User: The target is a DUF4085 family protein from Zooshikella ganghwensis: MAALCLYGEKVKYFTSEWWASGCENESVIDKYREYYLSISSKLPDQLRSFEENHTLHDANVTSISTDLVKNEVAINFKGWDRELNYPVNYEIYFVGVKSFNQTSLQEDSEIGDLGYWEYEALDGDIEMRMLFASGAQFNVVFNDFRFSVSPRQLCMGG

The starting minibinder has 64 residues: GKSRVRVTPGKNSVLILFDPKKVKNPNLDMAKLKKMAEKIIATEDEEERAELLEELLEEVEKNI

The two are predicted to dock like this:
Amino acid sequence: MAALCLYGEKVKYFTSEWWASGCENESVIDKYREYYLSISSKLPDQLRSFEENHTLHDANVTSISTDLVKNEVAINFKGWDRELNYPVNYEIYFVGVKSFNQTSLQEDSEIGDLGYWEYEALDGDIEMRMLFASGAQFNVVFNDFRFSVSPRQLCMGG
Amino acid sequence: GKSRVRVTPGKNSVLILFDPKKVKNPNLDMAKLKKMAEKIIATEDEEERAELLEELLEEVEKNI
């Protein structure tokens, strides 16, 4: 029987419970790291490059754009460089999108910063599951990945 | 007028843009929306196309 947990939590490693406990269960991190390495050859080159050089930790979603004909989803983030020292904008493009779902805990609450995310290889596709500070989750199923990174300008330049 | 969703049709595209601060729980059926978008692109009559765009917007809004 297919799970009818459409309203349940989709993340498998970095769960809301894990995060609320202060991330103290290090075996979760090790299990995910081992899994990630086991599927890395199935991941797009740009996705691996992004993961090796950048981070979405503490990033805020600023816009979501969906191209319905090309099946592409673009998510723009106000984020930080890998060492969390200076602000950058990330544009993440999910290509060949089969599904895009988002859940949140309350209608009027902010979704908050992106805290953790995880990938799973599916037969021919990849799922990225994102967990936000509010408990909201984005789930995207796709087959290719592109990104761009740019410095974020201050409000006023001299 | 603070719209949660904007639909922007182009020659070969239909884009959906929405502000995640105003849309908390989207559950979009990409296959259904793609079929609707393809019909919009294939429709030359401006009045019929406008009606199809309104239908697409309604479908999106009921699922966000």

Where is the site?

Model: It spans the target's strands around Val61–Asp67 and Lys98–Gln102, nearby Phe138, and loops carrying Leu68, Val69 and Thr103–Glu110. From here on, residues numbered above 60 are the target's, and the rest are the binder's unless stated. All structures and outcomes are computed, with no experiment behind them. Each trial is compared with the parent sequence, the best design so far, which at first has no reliable pose.

User: What happens to affinity when S13M and M30L are introduced?

Model: Predicted affinity falls. Neither this loop and helix variant nor the parent docks convincingly, so contacts cannot explain why.

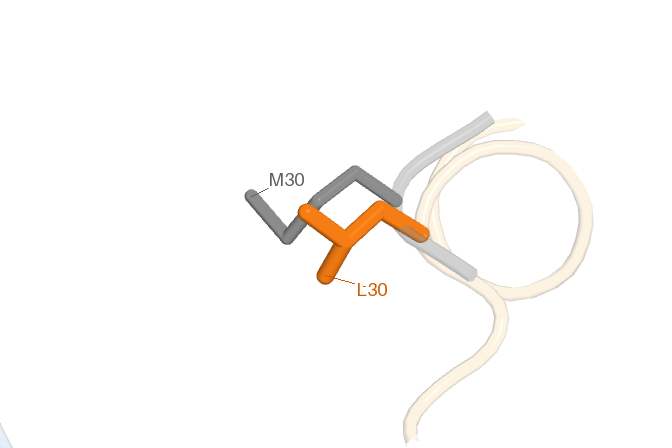
M30L, with the old binder laid onto the new pose, has the old side chain gray and the new orange; target residues, blue elsewhere, are too distant to draw. These views use one predicted model apiece and draw its polar contacts as dashes; some don't hold up in repeat predictions, and the text doesn't count them.

User: Would P20N and N27L tighten or loosen the grip?

Model: Loosen it, by prediction. With these loop and third-strand replacements, there is still no dependable pose to interpret.

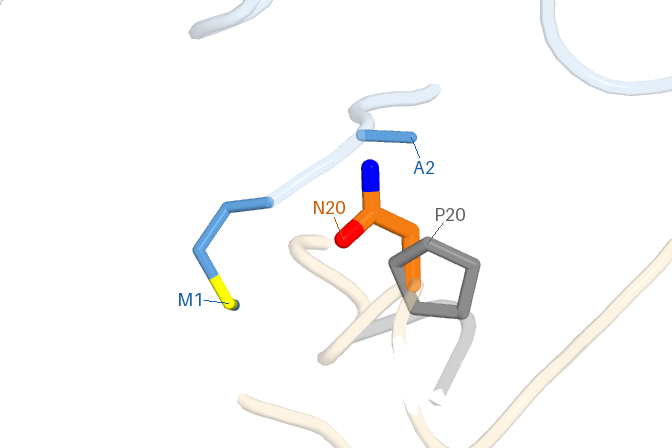
P20N near target Met1 and Ala2, with the old binder overlaid on the new pose.

User: What consequence do K21H and P26F have?

Model: Predicted binding becomes far stronger, and both are carried forward. A defined pose appears: His21 hydrogen-bonds to the backbone of target Val61 and Ile111, while Phe26 lies against Phe100, Asn101 and Gln102 and pairs with the Gln102 backbone. Proline lacks an amide hydrogen, so replacing it plausibly helps strand pairing, though the two replacements are not separated.

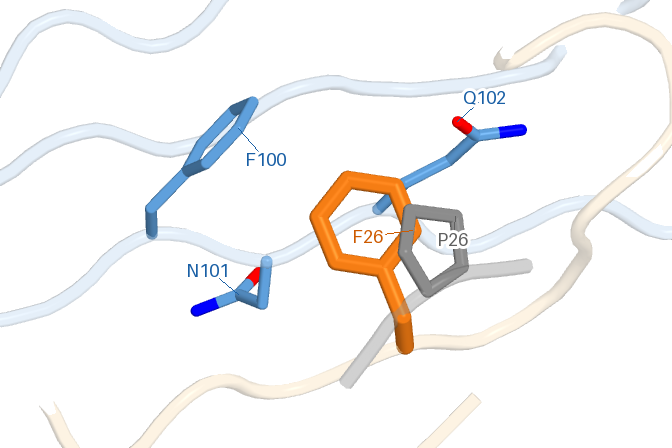
P26F beside target Phe100, Asn101 and Gln102.

User: Were the binder to carry N12Q and M30F, how would it fare?

Model: Likely worse than the parent sequence. Position 12 only grazes target Val69 either way. Met30 rests against Thr66, Asn71, Val97 and Lys98; phenylalanine loses Asn71 and adds Val73, Ser99 and Phe100. A flexible chain may fit here better than a rigid ring.

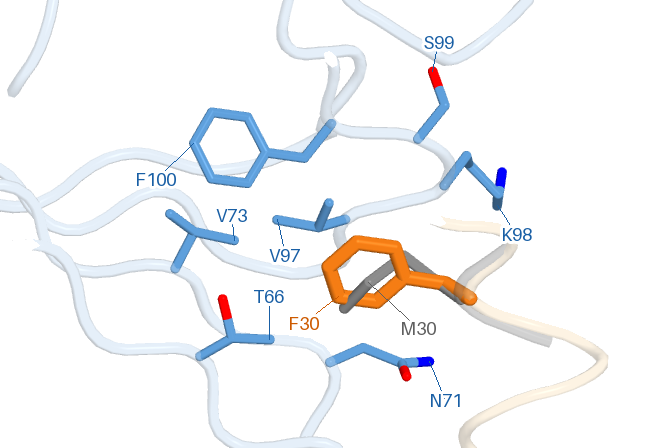
M30F among target Thr66, Asn71, Val73 and Val97–Phe100.

User: What happens to affinity with L15S and L17K?

Model: Predicted affinity holds steady, and the parent stays. Ser15 largely gives up leucine's contact with target Asp67, while Lys17 meets Ser65 as leucine does. These second-strand positions apparently need not be hydrophobic, which suits their polar neighbors.

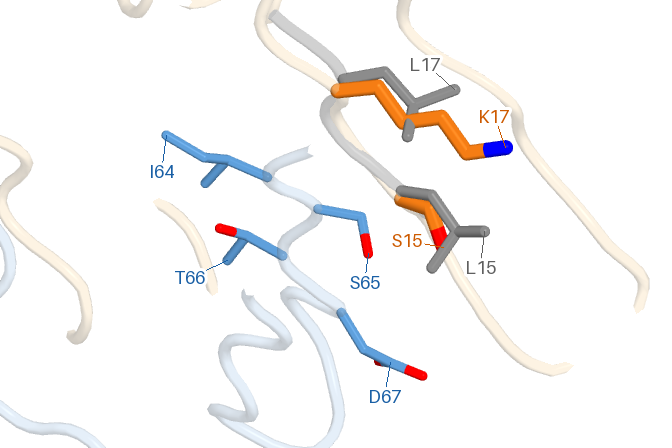
L15S and L17K along target Ile64–Asp67.

User: Would S13A and M30S tighten or loosen the grip?

Model: Loosen it greatly in the model, leaving no trustworthy pose. Ser13 only brushes target Asp67 and Val69, whereas Met30 fills the patch around Thr66 and Val97. Shrinking it to polar serine is the likelier cause.

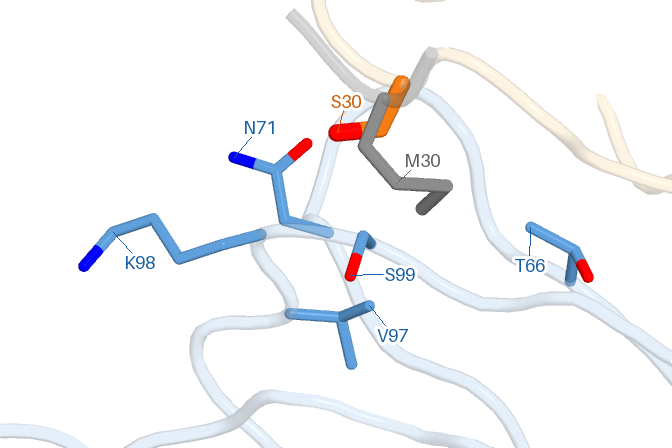
M30S by target Thr66, Asn71 and Val97–Ser99.

User: What do I16L and F18M do to binding?

Model: Predicted binding becomes far stronger, and both join the parent sequence. Leu16 keeps isoleucine's backbone bond to target Thr66 and its contact with Leu68. Met18 keeps phenylalanine's contact with Ile64, adds a backbone bond there and reaches Phe100, though His21 leaves Ile111. Together they may seat the strand better.

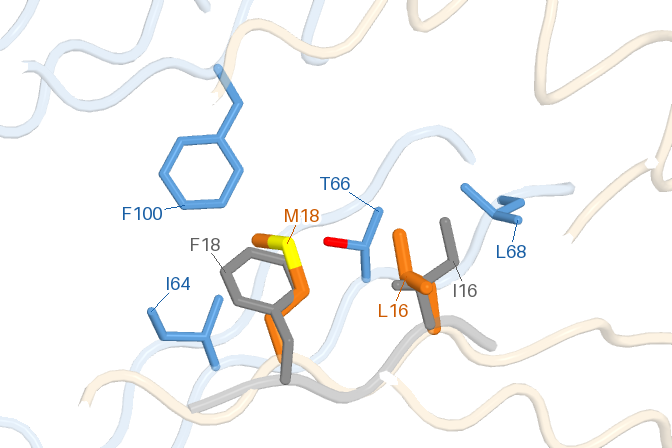
I16L and F18M against target Ile64, Thr66, Leu68 and Phe100.

User: How would the binder fare with V23T and N25T?

Model: Likely on par with the parent, which stays. Val23 hardly reaches the target, whereas Thr23 hydrogen-bonds to Gln106, Asp108 and Ser109. Position 25 still bonds to Ser104 and adds Glu107. Losing the Met18–Phe100 contact and His21–Glu110 bond may offset these gains.

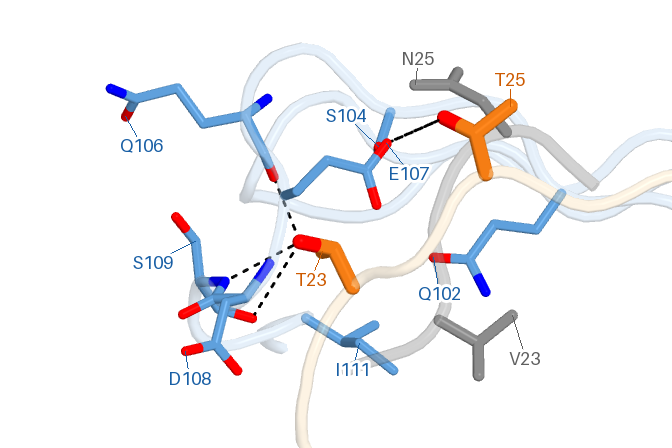
V23T and N25T near target Ser104 and Gln106–Ser109, with the old binder overlaid on the new pose.

User: What happens to affinity with M18E and F26W?

Model: Predicted affinity falls sharply. Trp26 keeps phenylalanine's contacts and adds target Phe138, but Glu18 abandons Ile64 and Phe100. Strand pairing slips by one residue, from Val14 and Leu16 to Ser13 and Leu15. A charge facing that hydrophobic patch is the probable trouble.

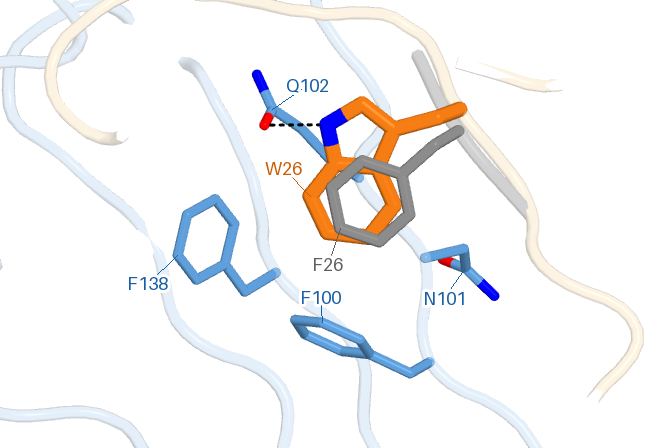
F26W beside target Phe100–Gln102 and Phe138.

User: Would L17Y and A37L tighten or loosen the grip?

Model: Loosen it considerably, by prediction. Tyr17 still meets target Ser65. In the first helix, Leu37 adds Val69 to alanine's Leu68 contact, while binder Leu56 loses Leu68. Crowding there is possible, but the contacts do not settle it.

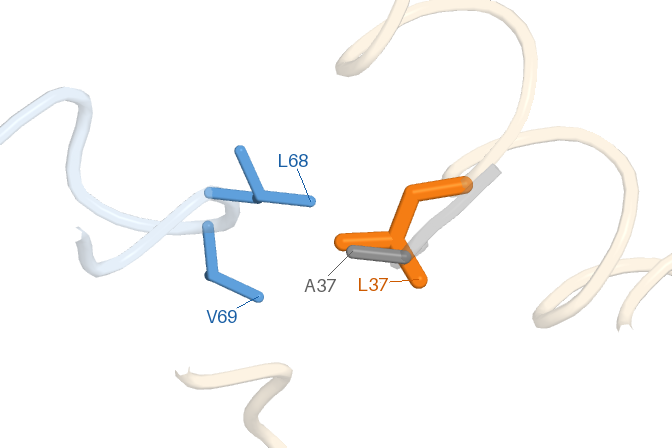
A37L beside target Leu68 and Val69.

User: What consequence do L16F and V23K have?

Model: Modelled binding becomes far weaker. Phe16 retains leucine's contacts and also presses on target Thr66. Lys23, unlike valine, engages the loop around Ser109, but the Met18–Phe100 and His21–Glu110 contacts vanish. Those also vanish harmlessly in the V23T trial, so suspicion falls on the ring's bulk or the new charge.

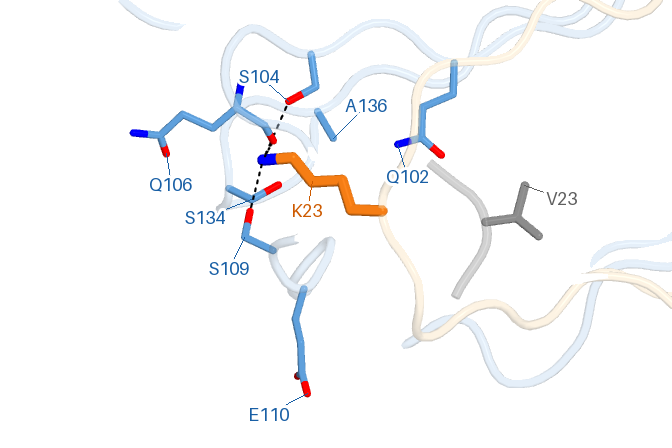
V23K near target Ser104, Gln106, Ser109 and Ala136, with the old binder overlaid on the new pose.

User: Were it to carry K24D and F26I, how would it fare?

Model: Likely far worse than the parent. Asp24 bonds to the backbone of target Asp108, where lysine merely skims the loop. Ile26 keeps Gln102 but loses Phe100 and Asn101. Both the lost packing and a negative charge beside an acidic loop could hurt.

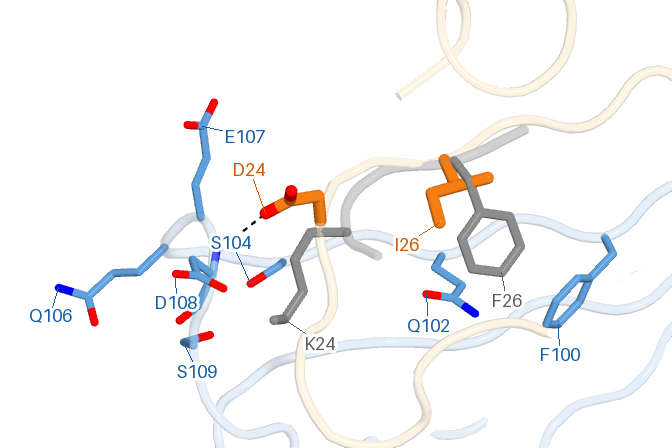
K24D and F26I with target Phe100, Gln102 and Gln106–Ser109.

User: What happens to affinity when L16I and F26P are introduced?

Model: Computed affinity falls steeply. Ile16 keeps the same partners, but Pro26 loses target Phe100, Asn101 and the backbone bond to Gln102. Binder Leu28 also loses its pairing with Phe100, consistent with proline disrupting the third strand.

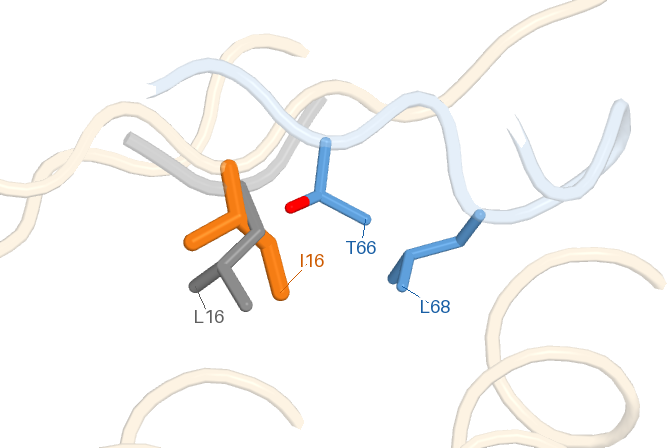
L16I beside target Thr66 and Leu68.

User: Would L16F and A37F tighten or loosen the grip?

Model: Loosen it greatly in the prediction, and no credible pose remains. Leu16 and Ala37 both touch target Leu68 in the parent, so two rings probably overfill that space.

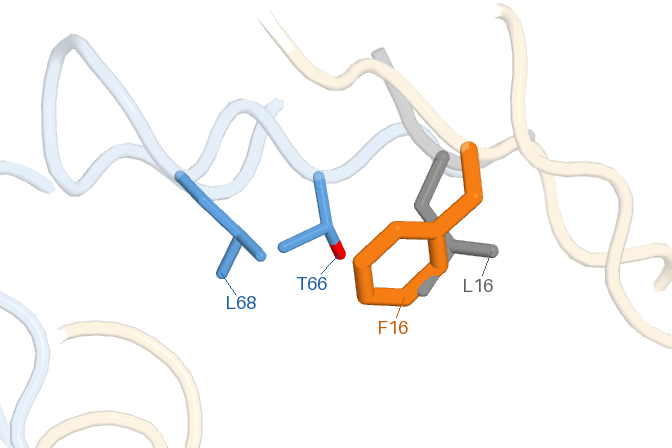
L16F with target Thr66 and Leu68.

User: What do L17S and H21K do to binding?

Model: Predicted binding is essentially unchanged, and the parent stays. Ser17 has only a glancing contact with target Ser65, and Lys21 loses histidine's bond to Glu110. This hints that P26F matters more than K21H in their joint gain.

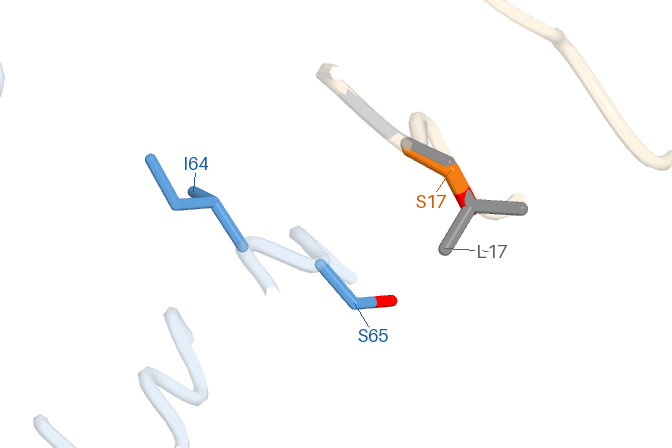
L17S beside target Ile64 and Ser65.

User: How would the binder fare with P20Y and L56F?

Model: Likely far worse than the parent. Tyr20 keeps target Val61 and Ile64 but trades Thr62 for Gln102, Ile111 and Phe138. Phe56, in the second helix, still touches Leu68. However, Ala37 loses Leu68, Met18 loses Phe100 and His21 loses Glu110, suggesting that the larger residues displace their neighbors.

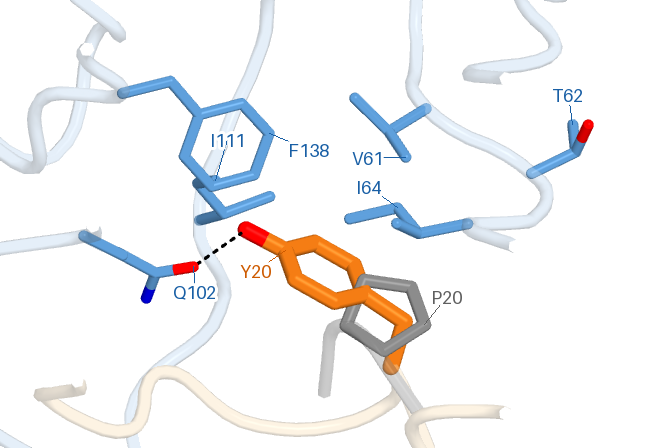
P20Y among target Val61, Thr62, Ile64, Gln102, Ile111 and Phe138.

User: What happens to affinity with M18F and F26V?

Model: Expected affinity holds steady, so neither is kept. Phe18 still contacts target Ile64 and Phe100 but lacks methionine's backbone bond. Val26 loses Asn101 yet preserves Phe100 packing and Gln102 pairing, while Pro20 gains Gln102 and Phe138. A ring at 26 appears dispensable in this combination.

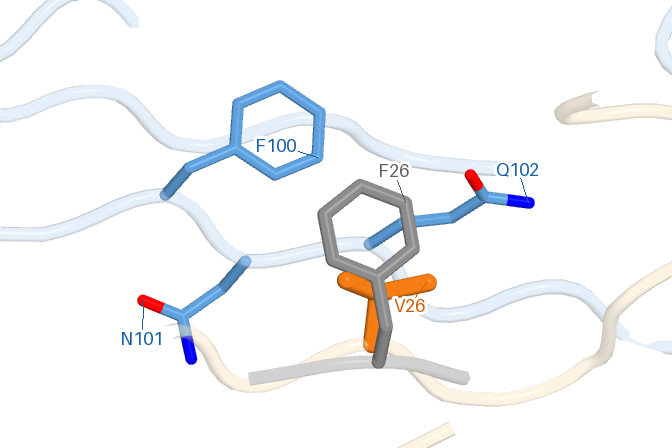
F26V beside target Phe100–Gln102.

User: Would R6E and N25G tighten or loosen the grip?

Model: Tighten it, by prediction, and both are carried forward. Position 6 has no stable target contact either way. Gly25 gives up asparagine's bond to target Ser104, and Met18 leaves Phe100, but Lys24 now bonds to the backbones of Leu105 and Ser109. Glycine's flexibility may let the loop settle, though Glu6 could contribute indirectly.

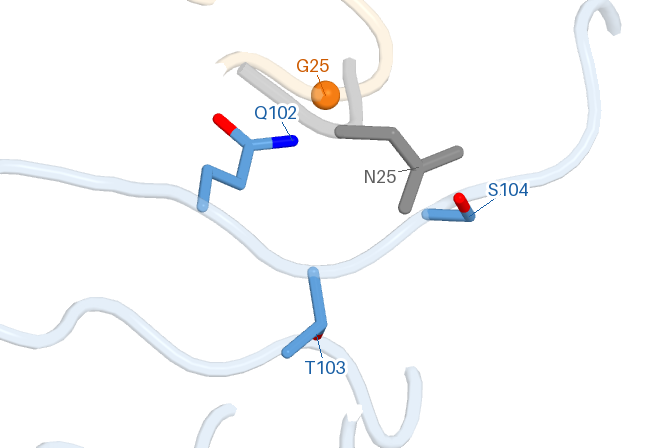
N25G near target Gln102, Thr103 and Ser104.

User: What consequence do K24M and G25H have?

Model: Predicted binding becomes weaker. His25 lies against target Thr103, which glycine scarcely reaches, but Met24 loses lysine's hold on Leu105, Glu107 and Ser109. A new salt bridge from binder Lys22 to Glu110 apparently fails to compensate.

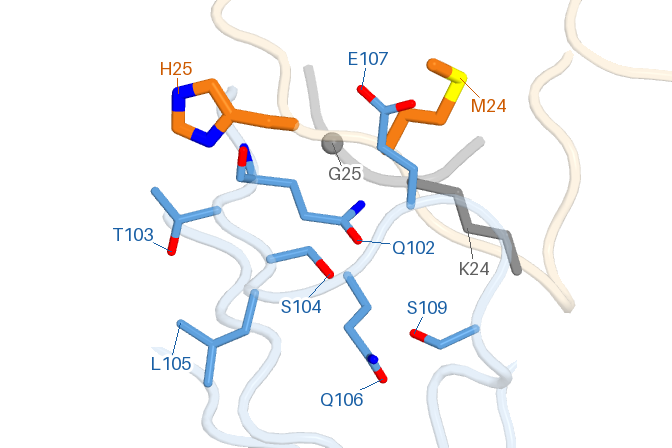
K24M and G25H along target Gln102–Glu107 and Ser109.

User: Which design is best overall?

Model: The one carrying R6E, I16L, F18M, K21H, N25G and P26F, predicted to bind far better than the start through a confidently modelled interface: GKSRVEVTPGKNSVLLLMDPHKVKGFNLDMAKLKKMAEKIIATEDEEERAELLEELLEEVEKNI

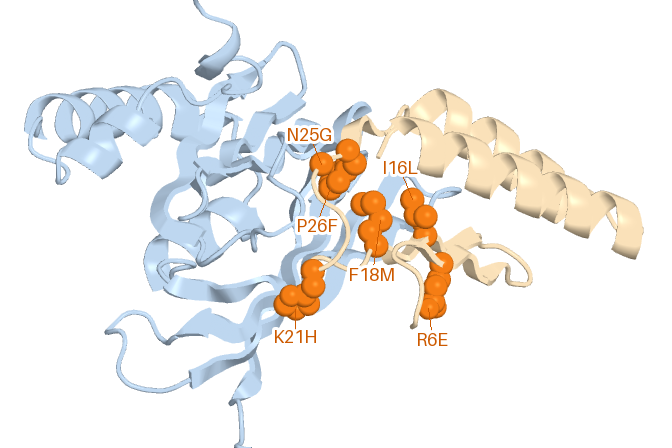
The final complex, with the target pale blue, the binder pale orange and side chains that differ from the start as orange spheres.

User: What does this target want from a binder?

Model: The predictions favor backbone pairing along two target stretches: binder Val14, Leu16 and Met18 with Leu68, Thr66 and Ile64, and binder Phe26 and Leu28 with Gln102 and Phe100. Because replacements come in pairs, individual preferences are inferences. They point to leucine at 16, a hydrophobic residue at 18, a side chain at 26 that reaches Phe100, methionine at 30, and Lys24 with Gly25 against the target's loop. Positions 15, 17 and 21 accept some polar replacements.

The predictions disfavor proline at 26, acidic residues at 18 or 24, serine or phenylalanine at 30, and extra bulk at 20 or at 16, 37 and 56, which surround target Leu68. They reward well-seated strands more consistently than added contacts.